The binder covers a surface of helices and loops on an archaeal ribbon-helix-helix CopG domain-containing protein, where aromatic and aliphatic side chains lie among charged ones.

Target sequence: MITISARIDKEIAEEIERIVKKKGVDRSAVIRELLKIGIQEFKLREALELVRERRITVWKAAEIAGLSYREMLEKFREHNVPFPITEEELARELEEISSE

The starting design is a 67-residue minibinder with three helices and no reliably modelled position on the target.

Starting sequence: MDELKIALAILIDLVRYIKDNPEEFSEDTIKNLFKELGDYAISLLTDKESIEVFKKAFKRFYREFVE

Every structure and binding outcome here comes from computation, not experiment. Target residues are marked as such, and all others belong to the binder.

## Mutant 1: K56H and R60V

The K56H/R60V form of the binder is predicted to grip the target about as tightly as the starting design. Both swaps replace positively charged side chains on helix 3, but the binder still has no dependable placement from which to read contacts. Neither is kept.

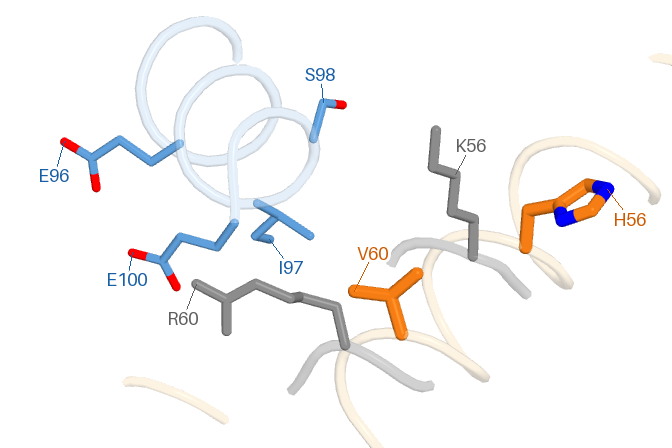
K56H and R60V near target Glu96, Ile97, Ser98 and Glu100, with old side chains gray, new ones orange and target residues blue. These views use one predicted model apiece and draw its polar contacts as dashes; the description keeps to bonds found in a majority of the models.

## Mutant 2: Y40F

Y40F probably improves binding, according to the prediction. With the hydroxyl removed from this helix 2 ring, the binder takes up a defined position, and Phe40 lies against target Arg70 and Leu73. A less polar ring may suit the leucine and the arginine's hydrocarbon stem in this background. This becomes the best design so far.

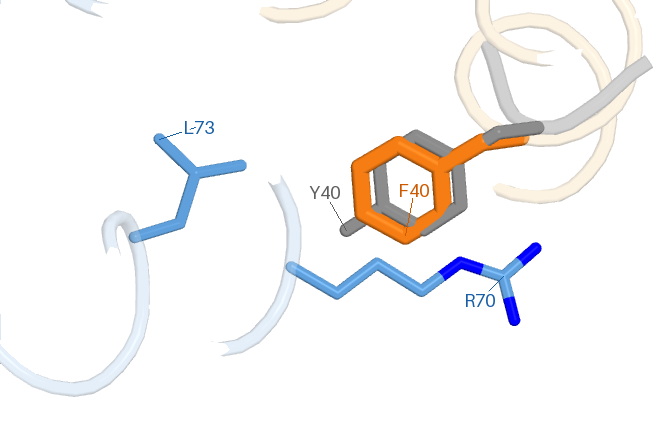
Y40F beside target Arg70 and Leu73.

## Mutant 3: R60Y

With R60Y included, the binder is expected to track the best design so far closely. Arg60 on helix 3 touches target Ile97 and forms a salt bridge with target Glu100, whereas tyrosine retains only the isoleucine contact. The bridge appears dispensable here, but the swap brings no gain and is dropped.

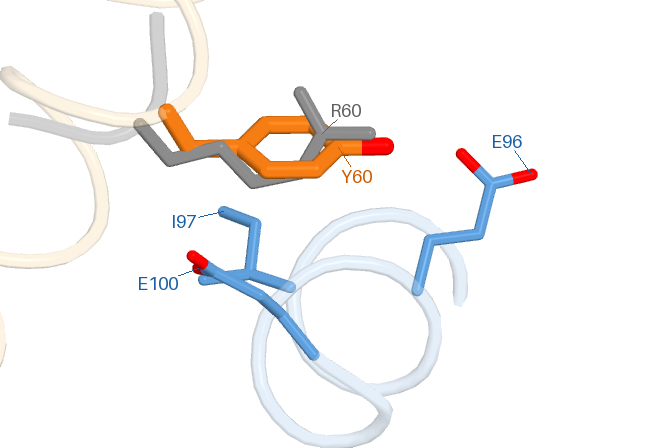
R60Y beside target Glu96, Ile97 and Glu100.

## Mutant 4: K56N

Computed binding is essentially unaltered by K56N. Lys56 on helix 3 only grazes target Ile97 and Ser98, and the shorter asparagine makes no lasting contact. There is presumably little to lose, and Lys56 stays.

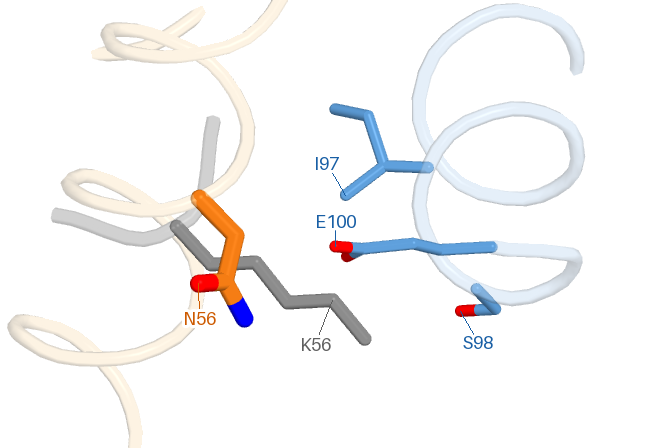
K56N near target Ile97, Ser98 and Glu100.

## Mutant 5: I10L

For I10L, the prediction is that binding worsens. Ile10 on helix 1 rests against target Tyr69 and Phe83, but with leucine the binder loses its defined position. The two side chains are equal in size and differ in branching, which suggests sensitivity to shape. The swap is discarded.

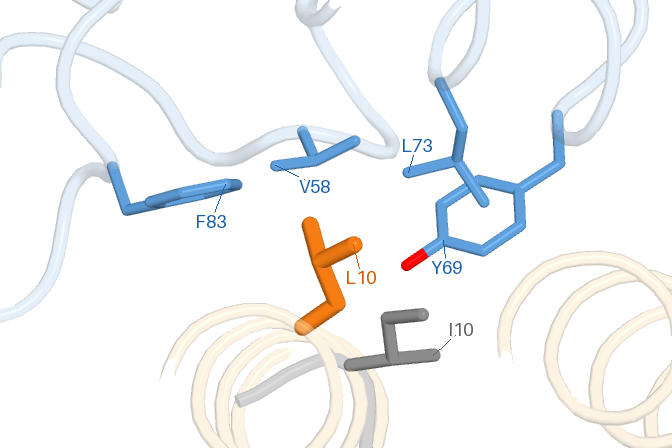
I10L among target Val58, Tyr69, Leu73 and Phe83.

## Mutant 6: K5H

The K5H form is modelled to hold the target about as tightly as the best design so far. Lys5 on helix 1 pairs with the charge of target Glu87 and leans on target Leu90. Histidine gives up the salt bridge while preserving the leucine contact, and is not adopted.

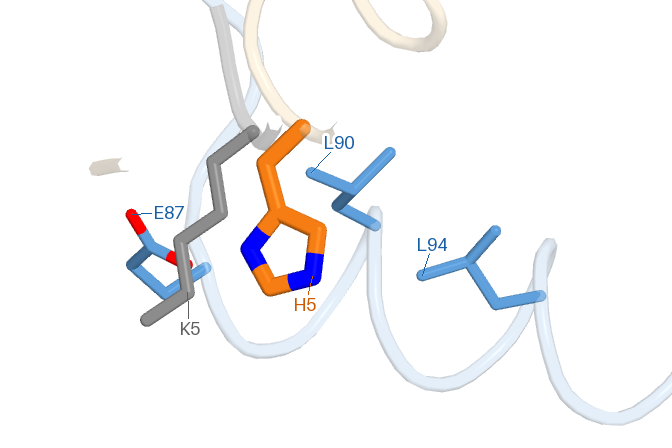
K5H near target Glu87, Leu90 and Leu94.

## Mutant 7: K5N

K5N probably makes no difference to binding, as modelled. Like histidine, asparagine still reaches target Leu90 without bridging to target Glu87, which suggests that this charge pair contributes little. Lys5 remains.

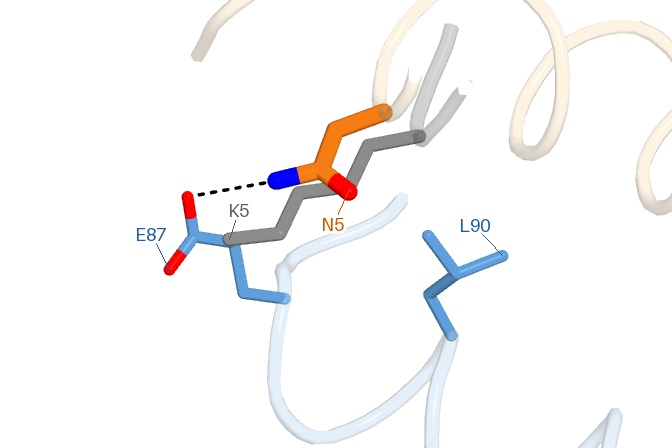
K5N beside target Glu87 and Leu90.

## Mutant 8: L37A

With L37A included, the binder is predicted to outbind the best design so far. Both leucine and alanine at this helix 2 position touch target Trp59, and the smaller residue may let the helix settle better against the bulky indole.

Glu36 now also meets that tryptophan, while Lys56 gains a hydrogen bond to the backbone of target Ile97 and a contact with target Glu100. Arg60 and Phe61 lose touch with target Ile97. L37A is carried forward.

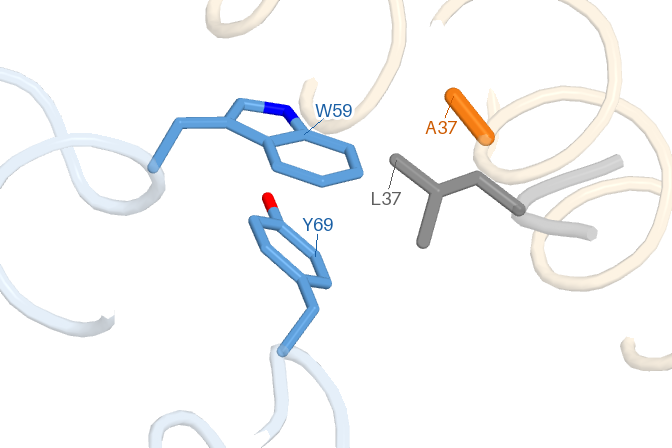
L37A beside target Trp59 and Tyr69.

## Mutant 9: A9L

The computed result for A9L is weaker binding. Ala9 on helix 1 touches target Phe83, and leucine extends to target Ile85 and Leu90 as well. Arg60 regains target Ile97, but Lys56 loses both of its recently gained interactions. The added bulk may shift the binder unfavorably in this background, and Ala9 stays.

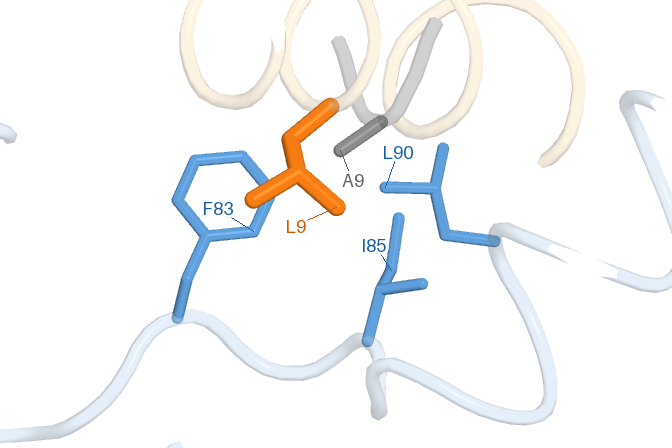
A9L among target Phe83, Ile85 and Leu90.

## Mutant 10: F40M

In the case of F40M, predicted binding improves. Methionine preserves the ring's contacts with target Tyr69 and Arg70 and exchanges target Leu73 for target Trp59. Its flexible, nonpolar chain may fit the current helix 2 arrangement more easily. Met40 joins the best design so far.

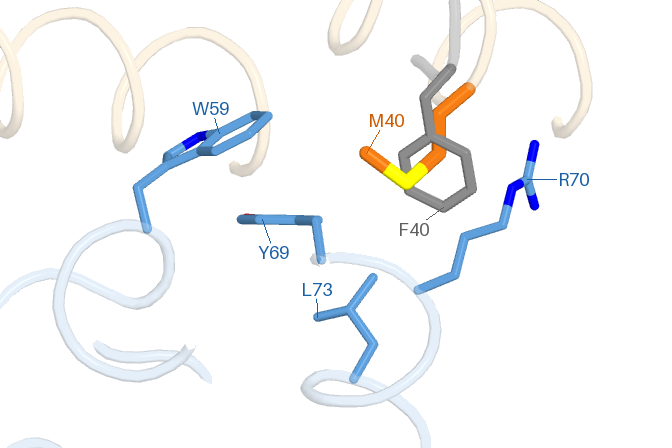
F40M among target Trp59, Tyr69, Arg70 and Leu73.

## Mutant 11: I10L and R16T

The I10L/R16T form is predicted to grip the target far less tightly. Ile10 at this stage touches only target Tyr69, and leucine adds target Leu73 and Phe83. Further along helix 1, Arg16 contacts target Ile85 and bridges to target Glu89, although it lies near the like charge of target Arg54. Threonine instead touches only target Thr57.

Ala9 gains target Ile85, while Ala37 and Met40 part from target Trp59. Either swap could contribute to the decline, though I10L alone is unfavorable in mutant 5. Both are dropped.

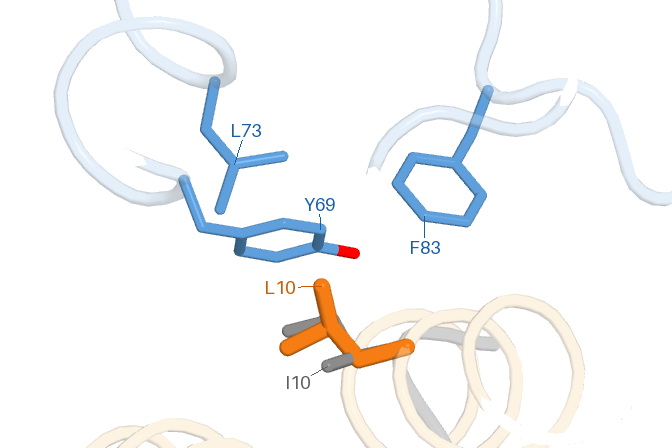
I10L beside target Tyr69, Leu73 and Phe83.

## Mutant 12: L8M and I10Y

L8M with I10Y probably impairs binding severely, by the prediction. Leu8 and Ile10 on helix 1 contact target Leu94 and Tyr69 respectively, and after the swaps the binder cannot be placed reliably. Crowding by tyrosine at position 10 is plausible, but its effect cannot be separated from that of L8M. Neither is retained.

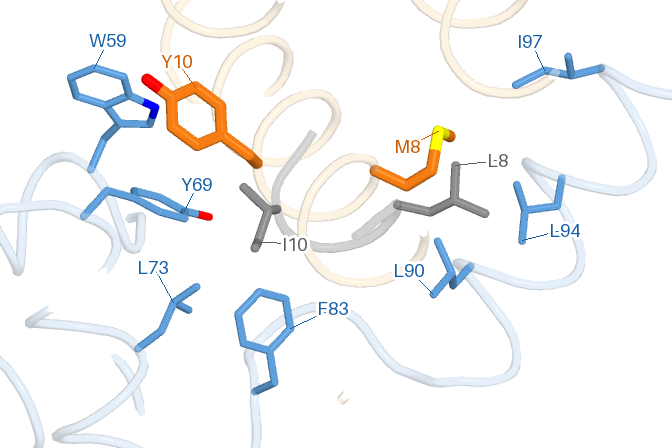
L8M and I10Y with target Trp59, Tyr69, Leu73, Phe83, Leu90, Leu94 and Ile97.

## Mutant 13: Y17N and R60N

With Y17N and R60N included, the binder is expected to fall far short of the best design so far. Tyr17 on helix 1 lies across target Thr57, Trp59 and Lys60 and hydrogen-bonds to target Glu63. Asparagine keeps the first two contacts and hydrogen-bonds to the threonine, but no longer reaches the other two. Asn60 forfeits arginine's salt bridges to target Glu96 and Glu100 and merely brushes target Ile97.

Ile10 and Met40 gain target Leu73, while Met1, Arg16 and Met40 lose target Leu90, Ile85 and Trp59 respectively. The earlier tolerance of R60Y points toward Tyr17 as the greater loss, although no mutant isolates it. Both swaps are discarded.

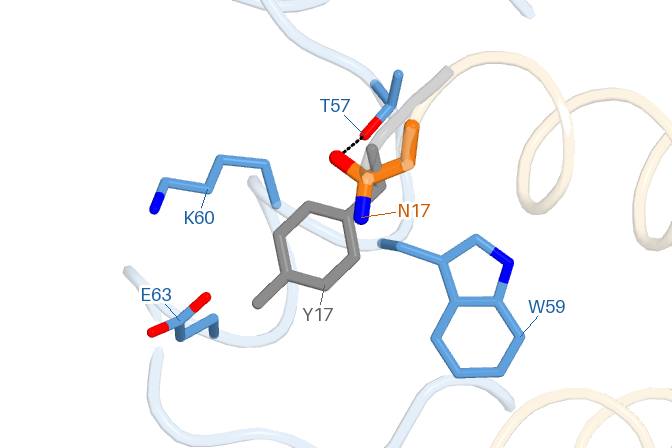
Y17N among target Thr57, Trp59, Lys60 and Glu63.

## Mutant 14: I10A and N21D

For I10A with N21D, the computation gives tighter binding. Ala10 keeps isoleucine's contact with target Tyr69, and its backbone now hydrogen-bonds to target Trp59. Loop position 21 has no persistent target contact as either asparagine or aspartate.

New hydrogen bonds join Glu36 to the backbone of target Tyr69 and Ser43 to target Arg70, while Asp13 loses target Phe83 and Met40 loses target Trp59. A smaller residue 10 may allow closer seating, but the gain belongs to the pair, and both swaps are carried forward.

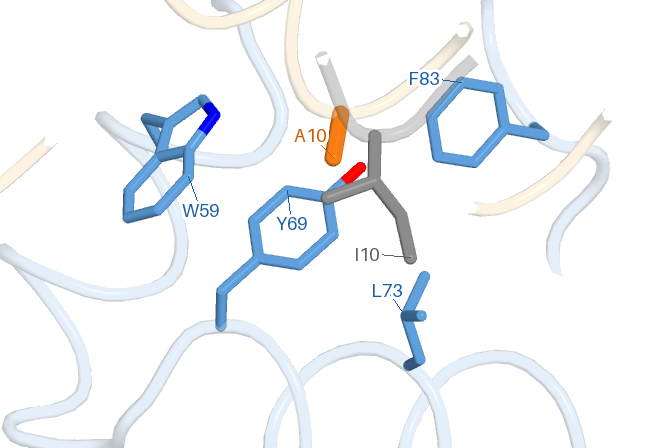
I10A among target Trp59, Tyr69, Leu73 and Phe83.

## Mutant 15: A9L and I12L

For A9L with I12L, the prediction is that binding holds. Leu9 again reaches beyond target Phe83 to target Ile85 and Leu90, and Leu12 on helix 1 matches isoleucine's contacts with target Ile85 and Glu93. Asp13 regains target Phe83, and Ala57 loses target Ile97. Leu9 may be tolerated now because of the changed background or its partner swap. Neither is adopted.

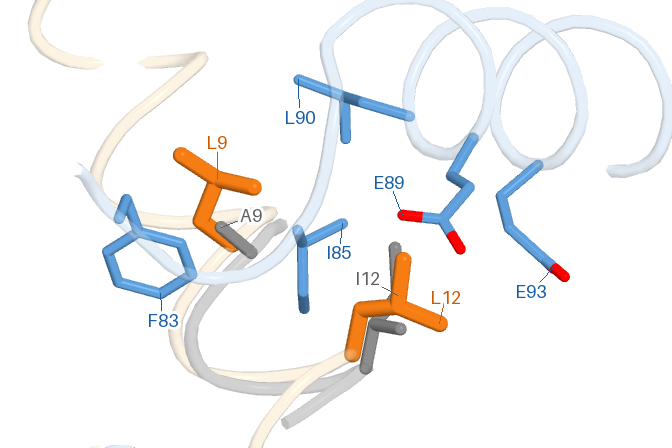
A9L and I12L with target Phe83, Ile85, Glu89, Leu90 and Glu93.

## Mutant 16: A9Y

The A9Y form is modelled to grip the target less tightly. Alanine touches only target Phe83, whereas tyrosine also spreads over target Val58, Pro84 and Ile85. Met1 gains target Phe83, but Ile12 loses target Ile85, suggesting that the rigid ring displaces a neighbor's packing. Ala9 is retained.

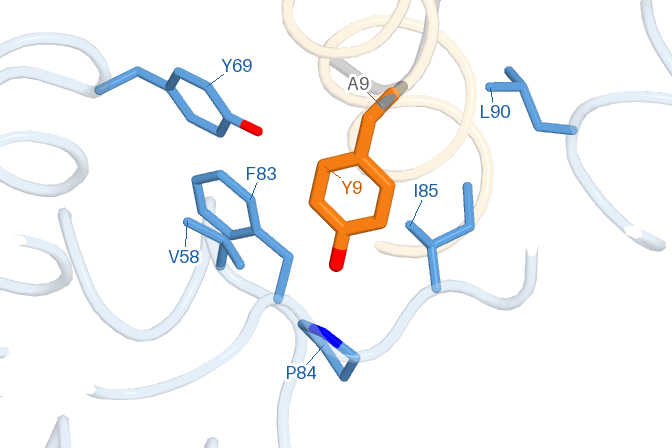
A9Y among target Val58, Tyr69, Phe83, Pro84, Ile85 and Leu90.

## Mutant 17: A9L and M40Y

A9L with M40Y probably makes little difference to binding, as computed. Leu9, Asp13 and Ala57 change contacts just as in mutant 15. Tyr40 keeps methionine's contacts with target Tyr69 and Arg70 and adds target Leu73. The broader packing brings no evident benefit, and the best design so far stands.

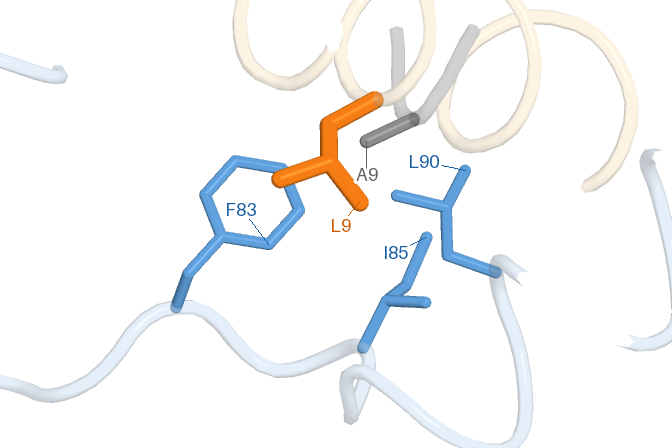
A9L beside target Phe83, Ile85 and Leu90.

## Mutant 18: M40Y and R63K

With M40Y and R63K included, the binder is predicted to stay level with the best design so far. Tyr40 again adds target Leu73, and position 63 on helix 3 makes no sustained contact with either side chain. Tyrosine, the starting residue at position 40, thus appears acceptable once the surrounding interface has changed. Neither swap is kept.

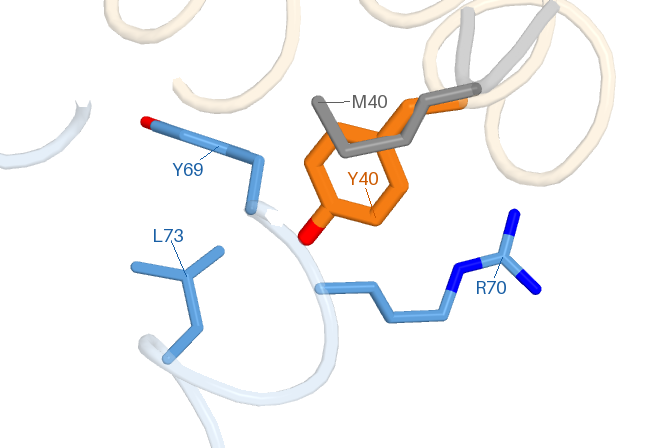
M40Y beside target Tyr69, Arg70 and Leu73.

## The resulting interface

Mutant 14 is the best design overall. It differs from the start by I10A, N21D, L37A and Y40M, and is predicted to bind far better, through a confidently modelled interface.

Final sequence: MDELKIALAALIDLVRYIKDDPEEFSEDTIKNLFKEAGDMAISLLTDKESIEVFKKAFKRFYREFVE

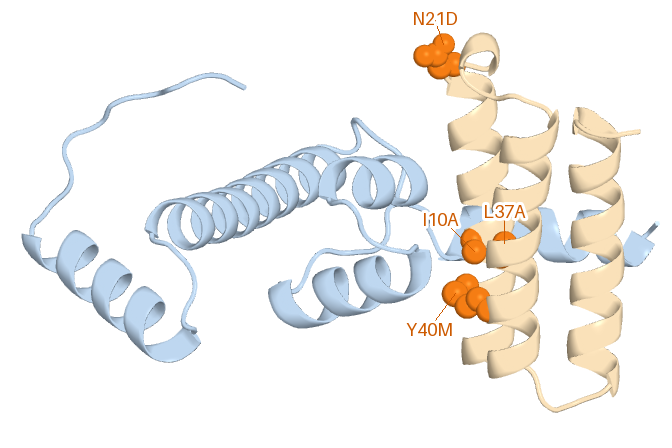
The whole final complex, with the target pale blue, the binder pale orange and side chains that differ from the start as orange spheres.

The predictions favor a binder that surrounds target Trp59 with helices 1 and 2, using Ala10, Asp13, Leu14, Tyr17, Leu33, Glu36 and Ala37. Small side chains are preferred at position 37 and, judging from a paired swap, at position 10. Hydrogen bonds frame this patch: Asp13 to the backbone of target Val58 and Trp59, Tyr17 to target Glu63, Glu36 to the backbone of target Tyr69, and Ser43 to target Arg70. Position 40 suits a sizable side chain against target Tyr69 and Arg70, with methionine favored over phenylalanine and tyrosine tolerated in the final background.

Nonpolar Leu8, Ala9, Ile12 and Ala57 cover a second stretch, comprising target Phe83, Ile85, Leu94 and Ile97. Nearby, the charges of Lys5, Lys56 and Arg60 appear replaceable where tested singly.

The predictions disfavor leucine or tyrosine at position 10 and tyrosine at position 9, where leucine is neutral at best. They also argue for retaining the long, charged Arg16 and the aromatic Tyr17, although that evidence, like the evidence against Tyr10, comes only from paired swaps. Overall, they favor a close fit of the helices over larger side chains that simply touch more of the target.